# Fitting a minibinder to a helical Pseudomonas protein

How can a small protein cover an oily surface without stranding the polar groups beside it? The target, a DUF3077 domain-containing protein from Pseudomonas, offers helices in which valine, leucine, isoleucine and alanine lie among amides and charges. Nonpolar side chains benefit from burial, whereas polar ones need partners to replace the water they lose.

The structures and outcomes here all come from computational predictions of the interface, not from measurements.

Target sequence: MTKKLVPDPPTSSPVPIAAHDLNHFEMQLNQVYDVLRCATAIAYECADNLQGQPRDLAMGSMHLIGHARKMVHELLDQLQPVVPDTDGLAN

Starting minibinder, 90 residues: DSNKTIRVGGIEITLDEAKKLKKDAIELFKKAVDAGNDYLADIAFIFAAIGQLFLVALNSGMTEITLKNPEHAEKFRKLYKKFLKIVESQ

The two are predicted to dock like this:
């Protein structure tokens, strides 16, 4: 899906091929990140409401998914826009 | 038997739907790997894990997974419906 999962990229113009490929890759990582966030929340709620072996399985899933989510988040931070739009117009 | 449905983020999911989600997600994962589509393979793998979590919860007698953060509930509803469309289009 398209709307809130991928933030609009900053306006960029001079590097169309590299910017296009980077935008597409970033969009895909954001979608993976969002699914990982949902999976983490689901695993946490399962573990919070289960006991014994089912709880241990949900806890294990939560930890593994959580680590993957942090790794994807770090990759997304490294994939900053080609033109950082920090101060924009206001400054 | 009495575990035939679980409510997740406002969506009612039956035991049969959870089984289908896991099965279809694993099948899509295999196709995505064969096609070299790492993005789709990652998405499918995660939904296979979600399907397995639903089955564990249902088989353990849970009737609800309360996603306390409304952002998580909204994202789950959107992503789950989108994933089902992707699977159906395969």
């Amino acid at each position: 899906m398209t709307k809130k999962l991928v933030p609009d990229p900053p306006t960029s113009s001079p590097v169309p091929i590299a910017a296009h490929d980077l935008n597409h890759f970033e969009m895909q990582l954001n979608q993976v990140y969002d699914v990982l966030r949902c999976a983490t929340a689901i695993a946490y709620e399962c573990a919070d409401n289960l006991q014994g072996q089912p709880r241990d399985l949900a806890m294990g899933s939560m930890h593994l998914i959580g680590h993957a989510r942090k790794m994807v988040h770090e990759l997304l931070d490294q994939l900053q826009p080609v033109v950082p739009d920090t101060d924009g117009l206001a400054n | 038997d009495s575990n035939k449905t679980i409510r997740v983020g406002g969506i009612e999911i039956t035991l049969d739907e959870a089984k289908k989600l896991k099965k279809d997600a694993i099948e899509l994962f295999k196709k995505a790997v064969d096609a070299g589509n790492d993005y789709l393979a990652d998405i499918a793998f995660i939904f296979a894990a979600i399907g397995q979590l639903f089955l564990v919860a249902l088989n353990s007698g849970m009737t609800e997974i309360t996603l306390k953060n409304p952002e998580h509930a909204e994202k789950f509803r959107k992503l789950y419906k989108k994933f089902l469309k992707i699977v159906e289009s395969q």

Each candidate is made from the template, meaning the best design so far, and compared with it. Edited positions always belong to the binder.

## The second helix and its surroundings

What follows from Y to M at position 39, where the second-helix tyrosine touches target Q28, Q31 and V32 and hydrogen-bonds to Q31?

Predicted binding is reduced, and the candidate cannot be placed reliably on the target. Methionine has neither ring nor hydroxyl, so it probably gives up both a broad surface and a polar link.

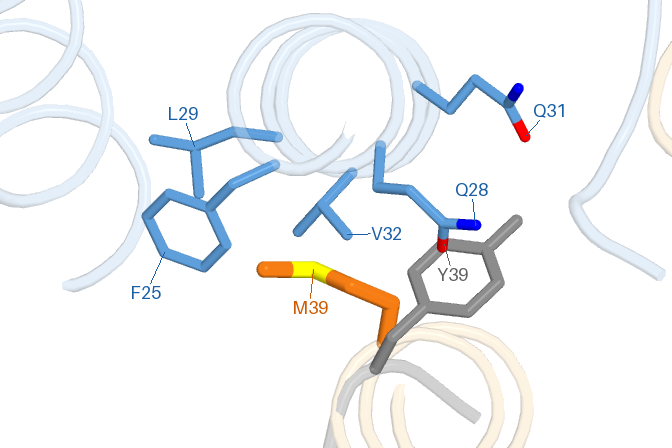
Y to M at position 39 near target Q28, Q31 and V32, with the old side chain gray, the new one orange and target residues blue. In every panel, a dashed line is a polar contact in that particular model; the description keeps to bonds found in a majority of the models.

Binder L53, on the same helix, rests against target I42, A43 and A58. How does L to F at position 53 fare?

The candidate is expected to be a weaker binder. Its new contacts are uncertain, but a rigid ring may be too bulky for the space leucine occupies.

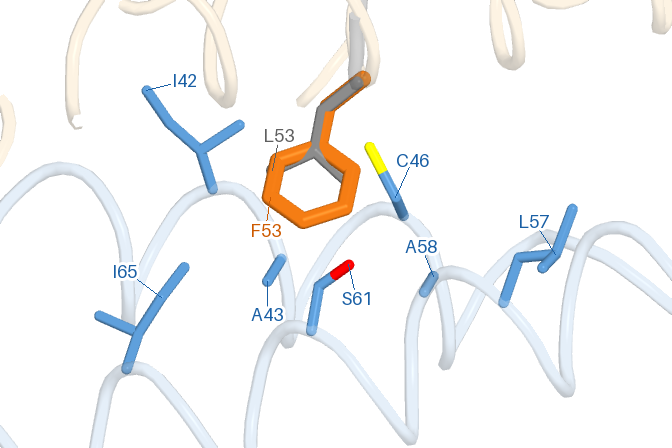
L to F at position 53, laid onto the template's pose, near target I42, A43 and A58.

What about combining D to F at position 42, I to N at position 50 and L to V at position 67? Binder D42 meets target V32, I50 meets target A39 and I42, and loop residue L67 meets target A41 and I42.

Together they are predicted to diminish binding, with no dependable arrangement of the complex. An amide facing nonpolar residues could be costly, though no edit can be blamed individually.

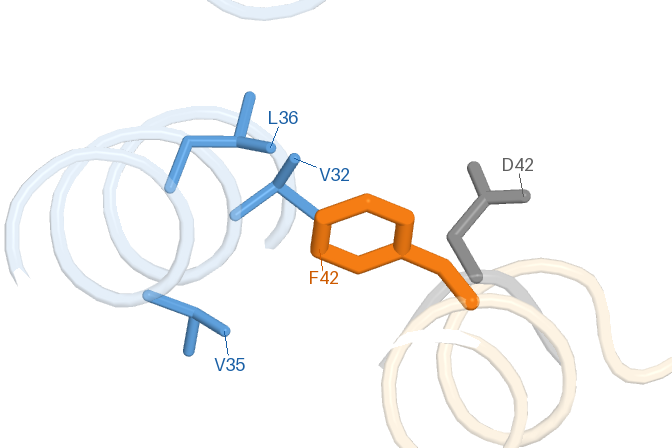
D to F at position 42 near target V32, V35 and L36.

How does L to Q at position 53 affect the spot where leucine touches target I42, A43 and A58?

Predicted binding falls, and glutamine's placement is unresolved. Its amide would likely shed water here without finding good hydrogen-bond partners.

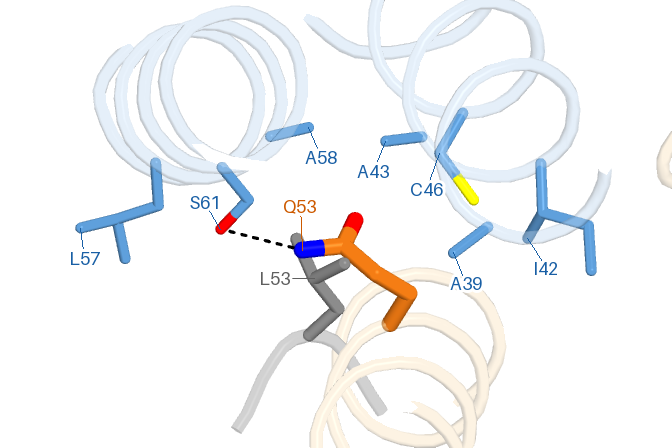
L to Q at position 53 near target I42, A43, A58 and S61.

And L to A at position 53, which shortens the side chain facing target I42, A43 and A58?

This too is expected to give a weaker binder. The geometry is unclear, but a lone methyl group probably leaves unfilled space.

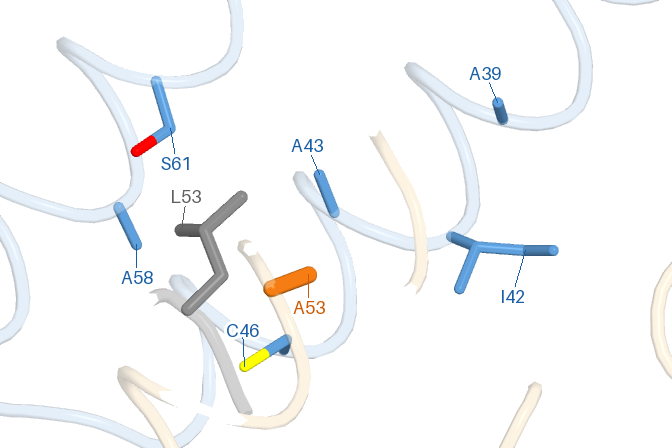
L to A at position 53 near target I42, A43 and A58.

Second-helix I46 lies against target V35 and L36. What does I to M at position 46 do?

The edit is predicted to diminish binding and yields no trustworthy contacts. Methionine's longer reach may be hard to accommodate where the helices meet.

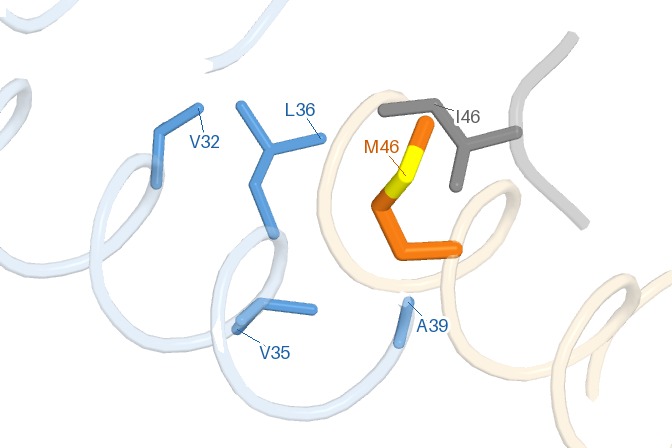
I to M at position 46 near target V35 and L36.

Can L to M at position 53 stand in for leucine's contacts with target I42, A43 and A58?

Predicted binding is reduced, with the docking left in doubt. Since methionine is also nonpolar and similar in size, leucine's branched shape seems to matter.

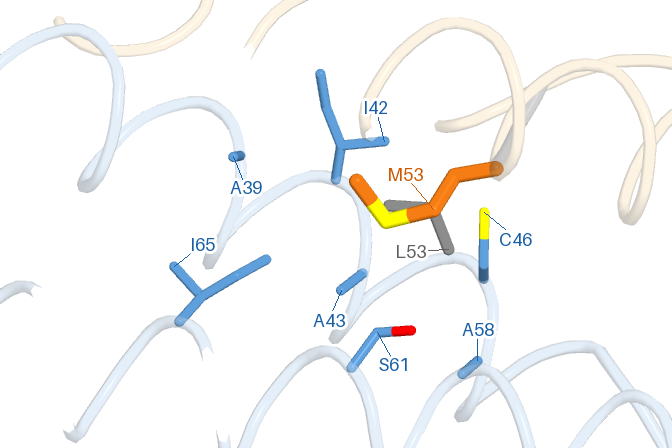
L to M at position 53 near target I42, A43, A58 and I65.

## The loop and its neighboring helices

What comes of D to S at position 1 with I to V at positions 50 and 65? Binder D1 has no lasting target contact, I50 touches target A39 and I42, and loop residue I65 touches target I42, E45 and C46.

A weaker binder is expected, and its orientation is uncertain. Trimming both isoleucines may loosen the cover over target I42, but the edits' separate effects are unknown.

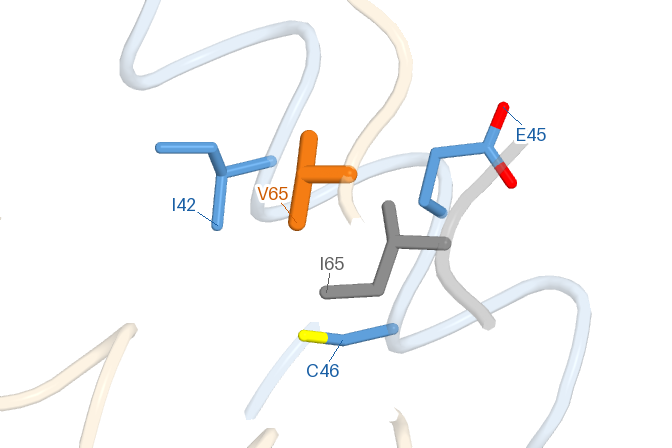
I to V at position 65 near target I42, E45 and C46.

Third-helix K75 forms a salt bridge with target D34 while sitting near the positively charged target R37. What does K to E at position 75 bring?

The charge reversal is predicted to diminish binding. No reliable structure emerges, but repulsion from target D34 plausibly outweighs any attraction to R37.

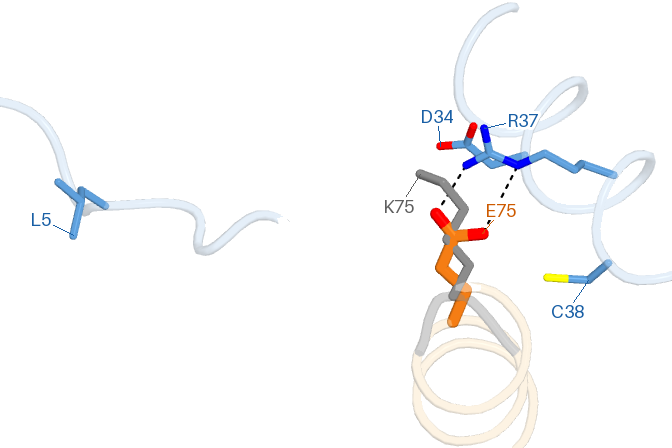
K to E at position 75 near target D34 and R37.

How does Y to T at position 39 compare, given that tyrosine contacts target Q28 and V32 and hydrogen-bonds to target Q31?

Predicted binding is reduced, and the new contacts cannot be read with confidence. Threonine keeps a hydroxyl but, like methionine, lacks the ring, which suggests that tyrosine's shape and reach count.

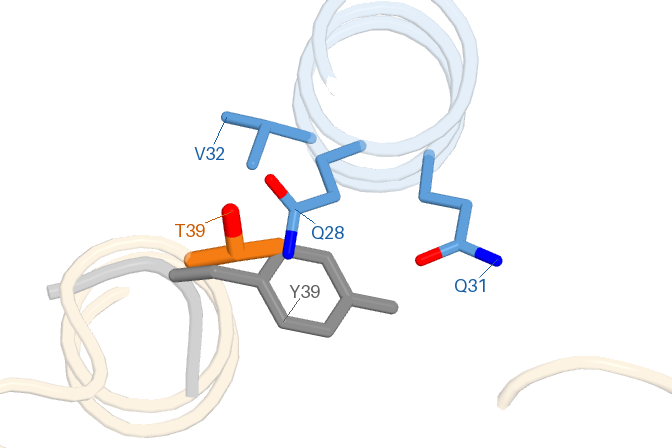
Y to T at position 39 near target Q28, Q31 and V32.

In the binder's loop, M62 leans on target C46, N49 and L50. What happens with M to N at position 62?

This candidate is expected to be a much weaker binder, and it settles into no clear position. The present template may depend heavily on nonpolar contact that a short amide cannot supply.

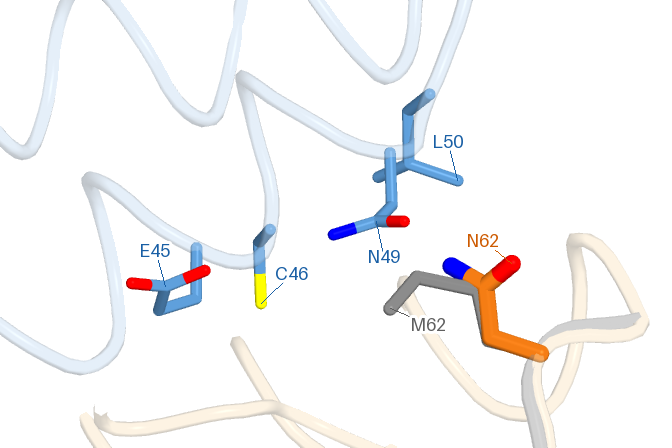
M to N at position 62, laid onto the template's pose, near target C46, N49 and L50.

What is the effect of I to F at position 50, where isoleucine meets target A39 and I42?

Predicted binding drops, so the starting design remains the template. The ring's location is uncertain, though it could crowd the target helix.

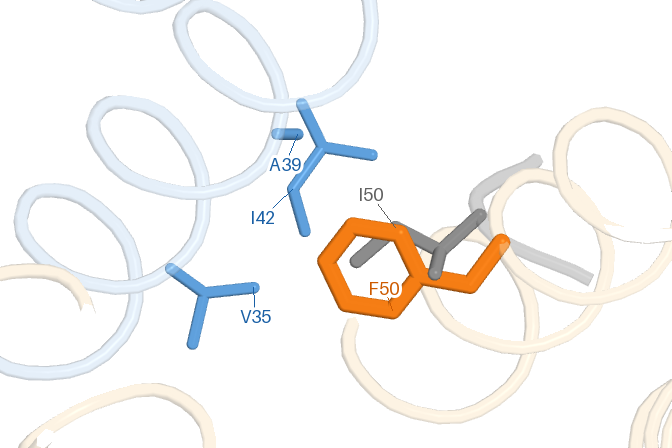
I to F at position 50 near target V35, A39 and I42.

## The third helix and nearby side chains

Binder L79, on the third helix, touches target D34 and V35. How does L to Y at position 79 fare?

The edit is predicted to boost binding greatly, and this candidate becomes the template. Y79 keeps those contacts, reaches target Q31 and hydrogen-bonds to target D34. Tyrosine probably suits this boundary because its ring covers nonpolar surface while its hydroxyl partners the carboxylate.

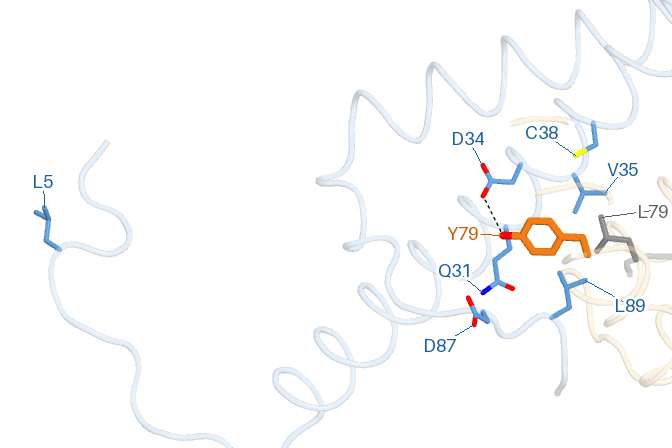
L to Y at position 79 near target Q31, D34 and V35.

What results from I to L at position 43, L to F at position 67 and E to S at position 71? Second-helix I43 contacts target V32 and V35, loop residue L67 contacts target A41 and I42, and third-helix E71 forms a salt bridge with target R37.

Predicted binding is sharply reduced. L43 retains only target V32, F67 keeps the same neighbors, and S71 has no steady partner. Binder K82 gains a hydrogen bond to target Q31, but binder I65 and H72 part from target C46 and A41, respectively. The larger ring may displace the loop, and the missing salt bridge may add to the cost.

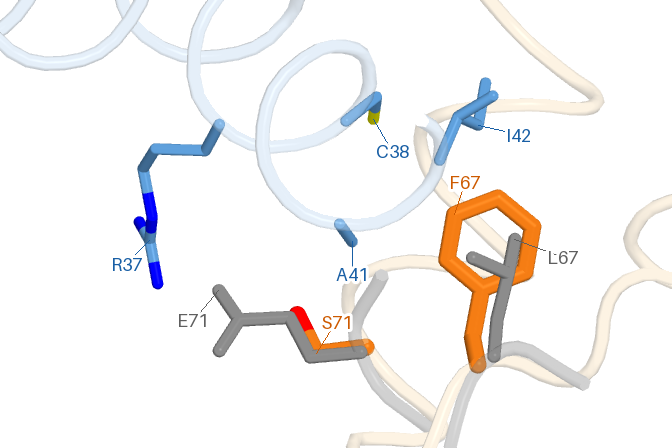
L to F at position 67 and E to S at position 71 near target R37, A41 and I42.

What does I to L at position 43 do alone, in place of the isoleucine touching target V32 and V35?

Predicted binding is essentially unchanged, and the template stays. L43 now touches only target V35, while binder K82 again hydrogen-bonds to target Q31. The previous loss therefore likely involves position 67, position 71 or the edits in combination.

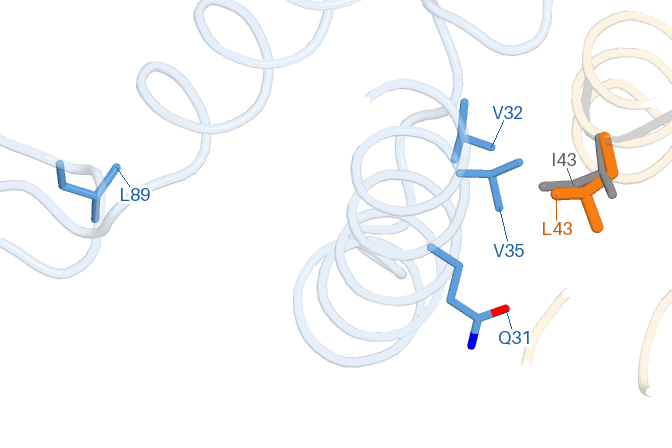
I to L at position 43 near target Q31, V32 and V35.

## Toward the ends of the second helix

Binder V56 touches target P54. What does V to I at position 56 change?

Predicted binding is improved, and the edit joins Y79 in the template. I56 holds on to target P54 and also reaches L57, so the extra carbon probably buries more nonpolar surface.

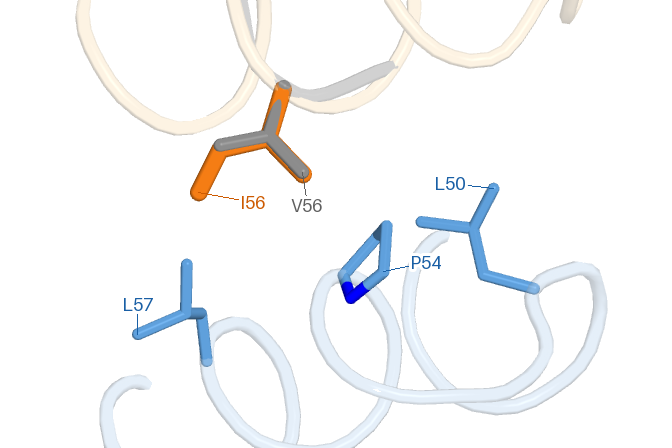
V to I at position 56 near target P54 and L57, with the earlier binder laid onto the candidate's pose.

What about D to V at position 38, I to L at position 43 and I to A at position 46 together? Binder D38 has no consistent target partner, I43 meets target V32 and V35, and I46 meets target V35 and L36.

This candidate is expected to be a stronger binder, and all three edits enter the template. V38 reaches target F25, while L43 and A46 keep their predecessors' partners. Binder D42 gains target V72 and binder F45 gains target L36 and L64, although binder E71 loses its salt bridge to target R37. The small alanine may let the helix settle closer while valine extends the nonpolar face, but the credit belongs to the combination.

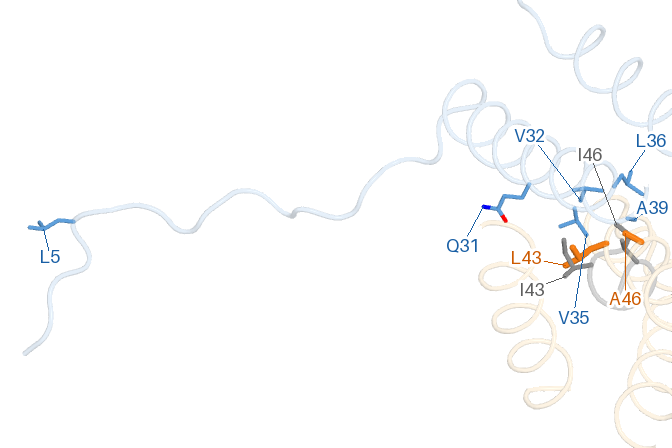
I to A at position 46 and I to L at position 43 near target V32, V35 and L36.

On this template, how does M to N at position 62 fare, with methionine still against target C46, N49 and L50?

Predicted binding is about the same, and the edit is not kept. N62 trades those contacts for a hydrogen bond to the backbone of target N49. Binder F45 gains target I65, and binder A46 loses target V35. The edit that cost the starting design so much may be tolerated because the interface is now better supported elsewhere.

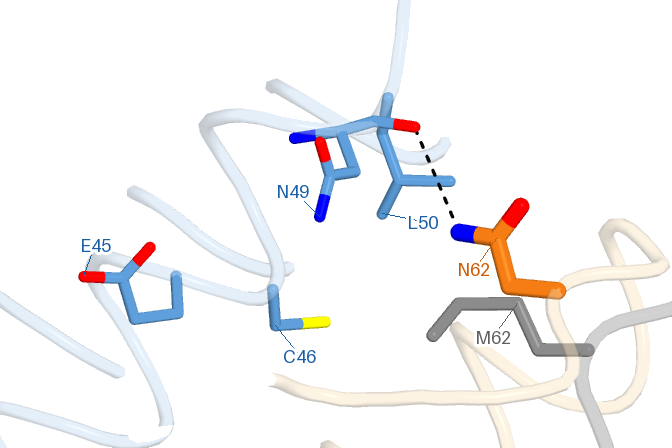
M to N at position 62 near target C46, N49 and L50.

## The interface as a whole

The best design carries D to V at position 38, I to L at position 43, I to A at position 46, V to I at position 56 and L to Y at position 79. Its interface is modelled with confidence, and it is expected to be a far stronger binder than the start.

Final sequence: DSNKTIRVGGIEITLDEAKKLKKDAIELFKKAVDAGNVYLADLAFAFAAIGQLFLIALNSGMTEITLKNPEHAEKFRKYYKKFLKIVESQ

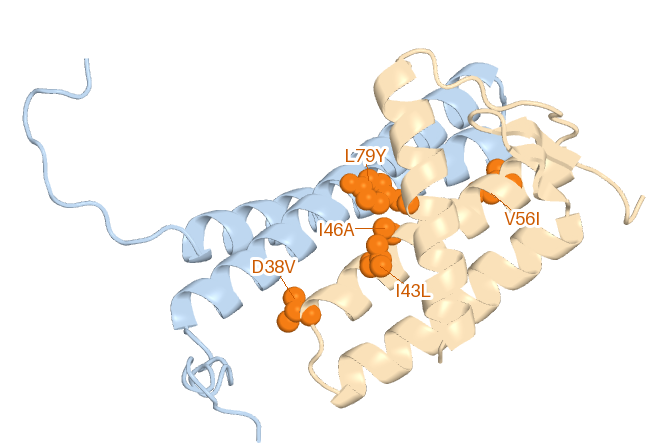
The final complex, with the target pale blue, the binder pale orange and side chains that differ from the start as orange spheres.

What does this target want from a binder?

The predictions favor a closely fitted nonpolar center, with binder I50, L53, F54, I65, L67 and F76 gathered around target I42. Leucine is preferred at position 53 over larger, smaller, polar and unbranched alternatives. Isoleucine at position 56 extends this surface toward target L57, while V38, L43 and A46 are favored as a set toward the helix's other end.

Along the polar border, the predictions favor tyrosines at positions 39 and 79, hydrogen-bonding to target Q31 and D34, and lysine at position 75, paired with target D34. They argue against reversing that charge, losing the ring at position 39, or placing methionine at position 46 or phenylalanine at position 50. Phenylalanine at position 67 with serine at position 71 is also suspect. Methionine is the safer choice at position 62, where tolerance for asparagine appears to depend on the rest of the interface.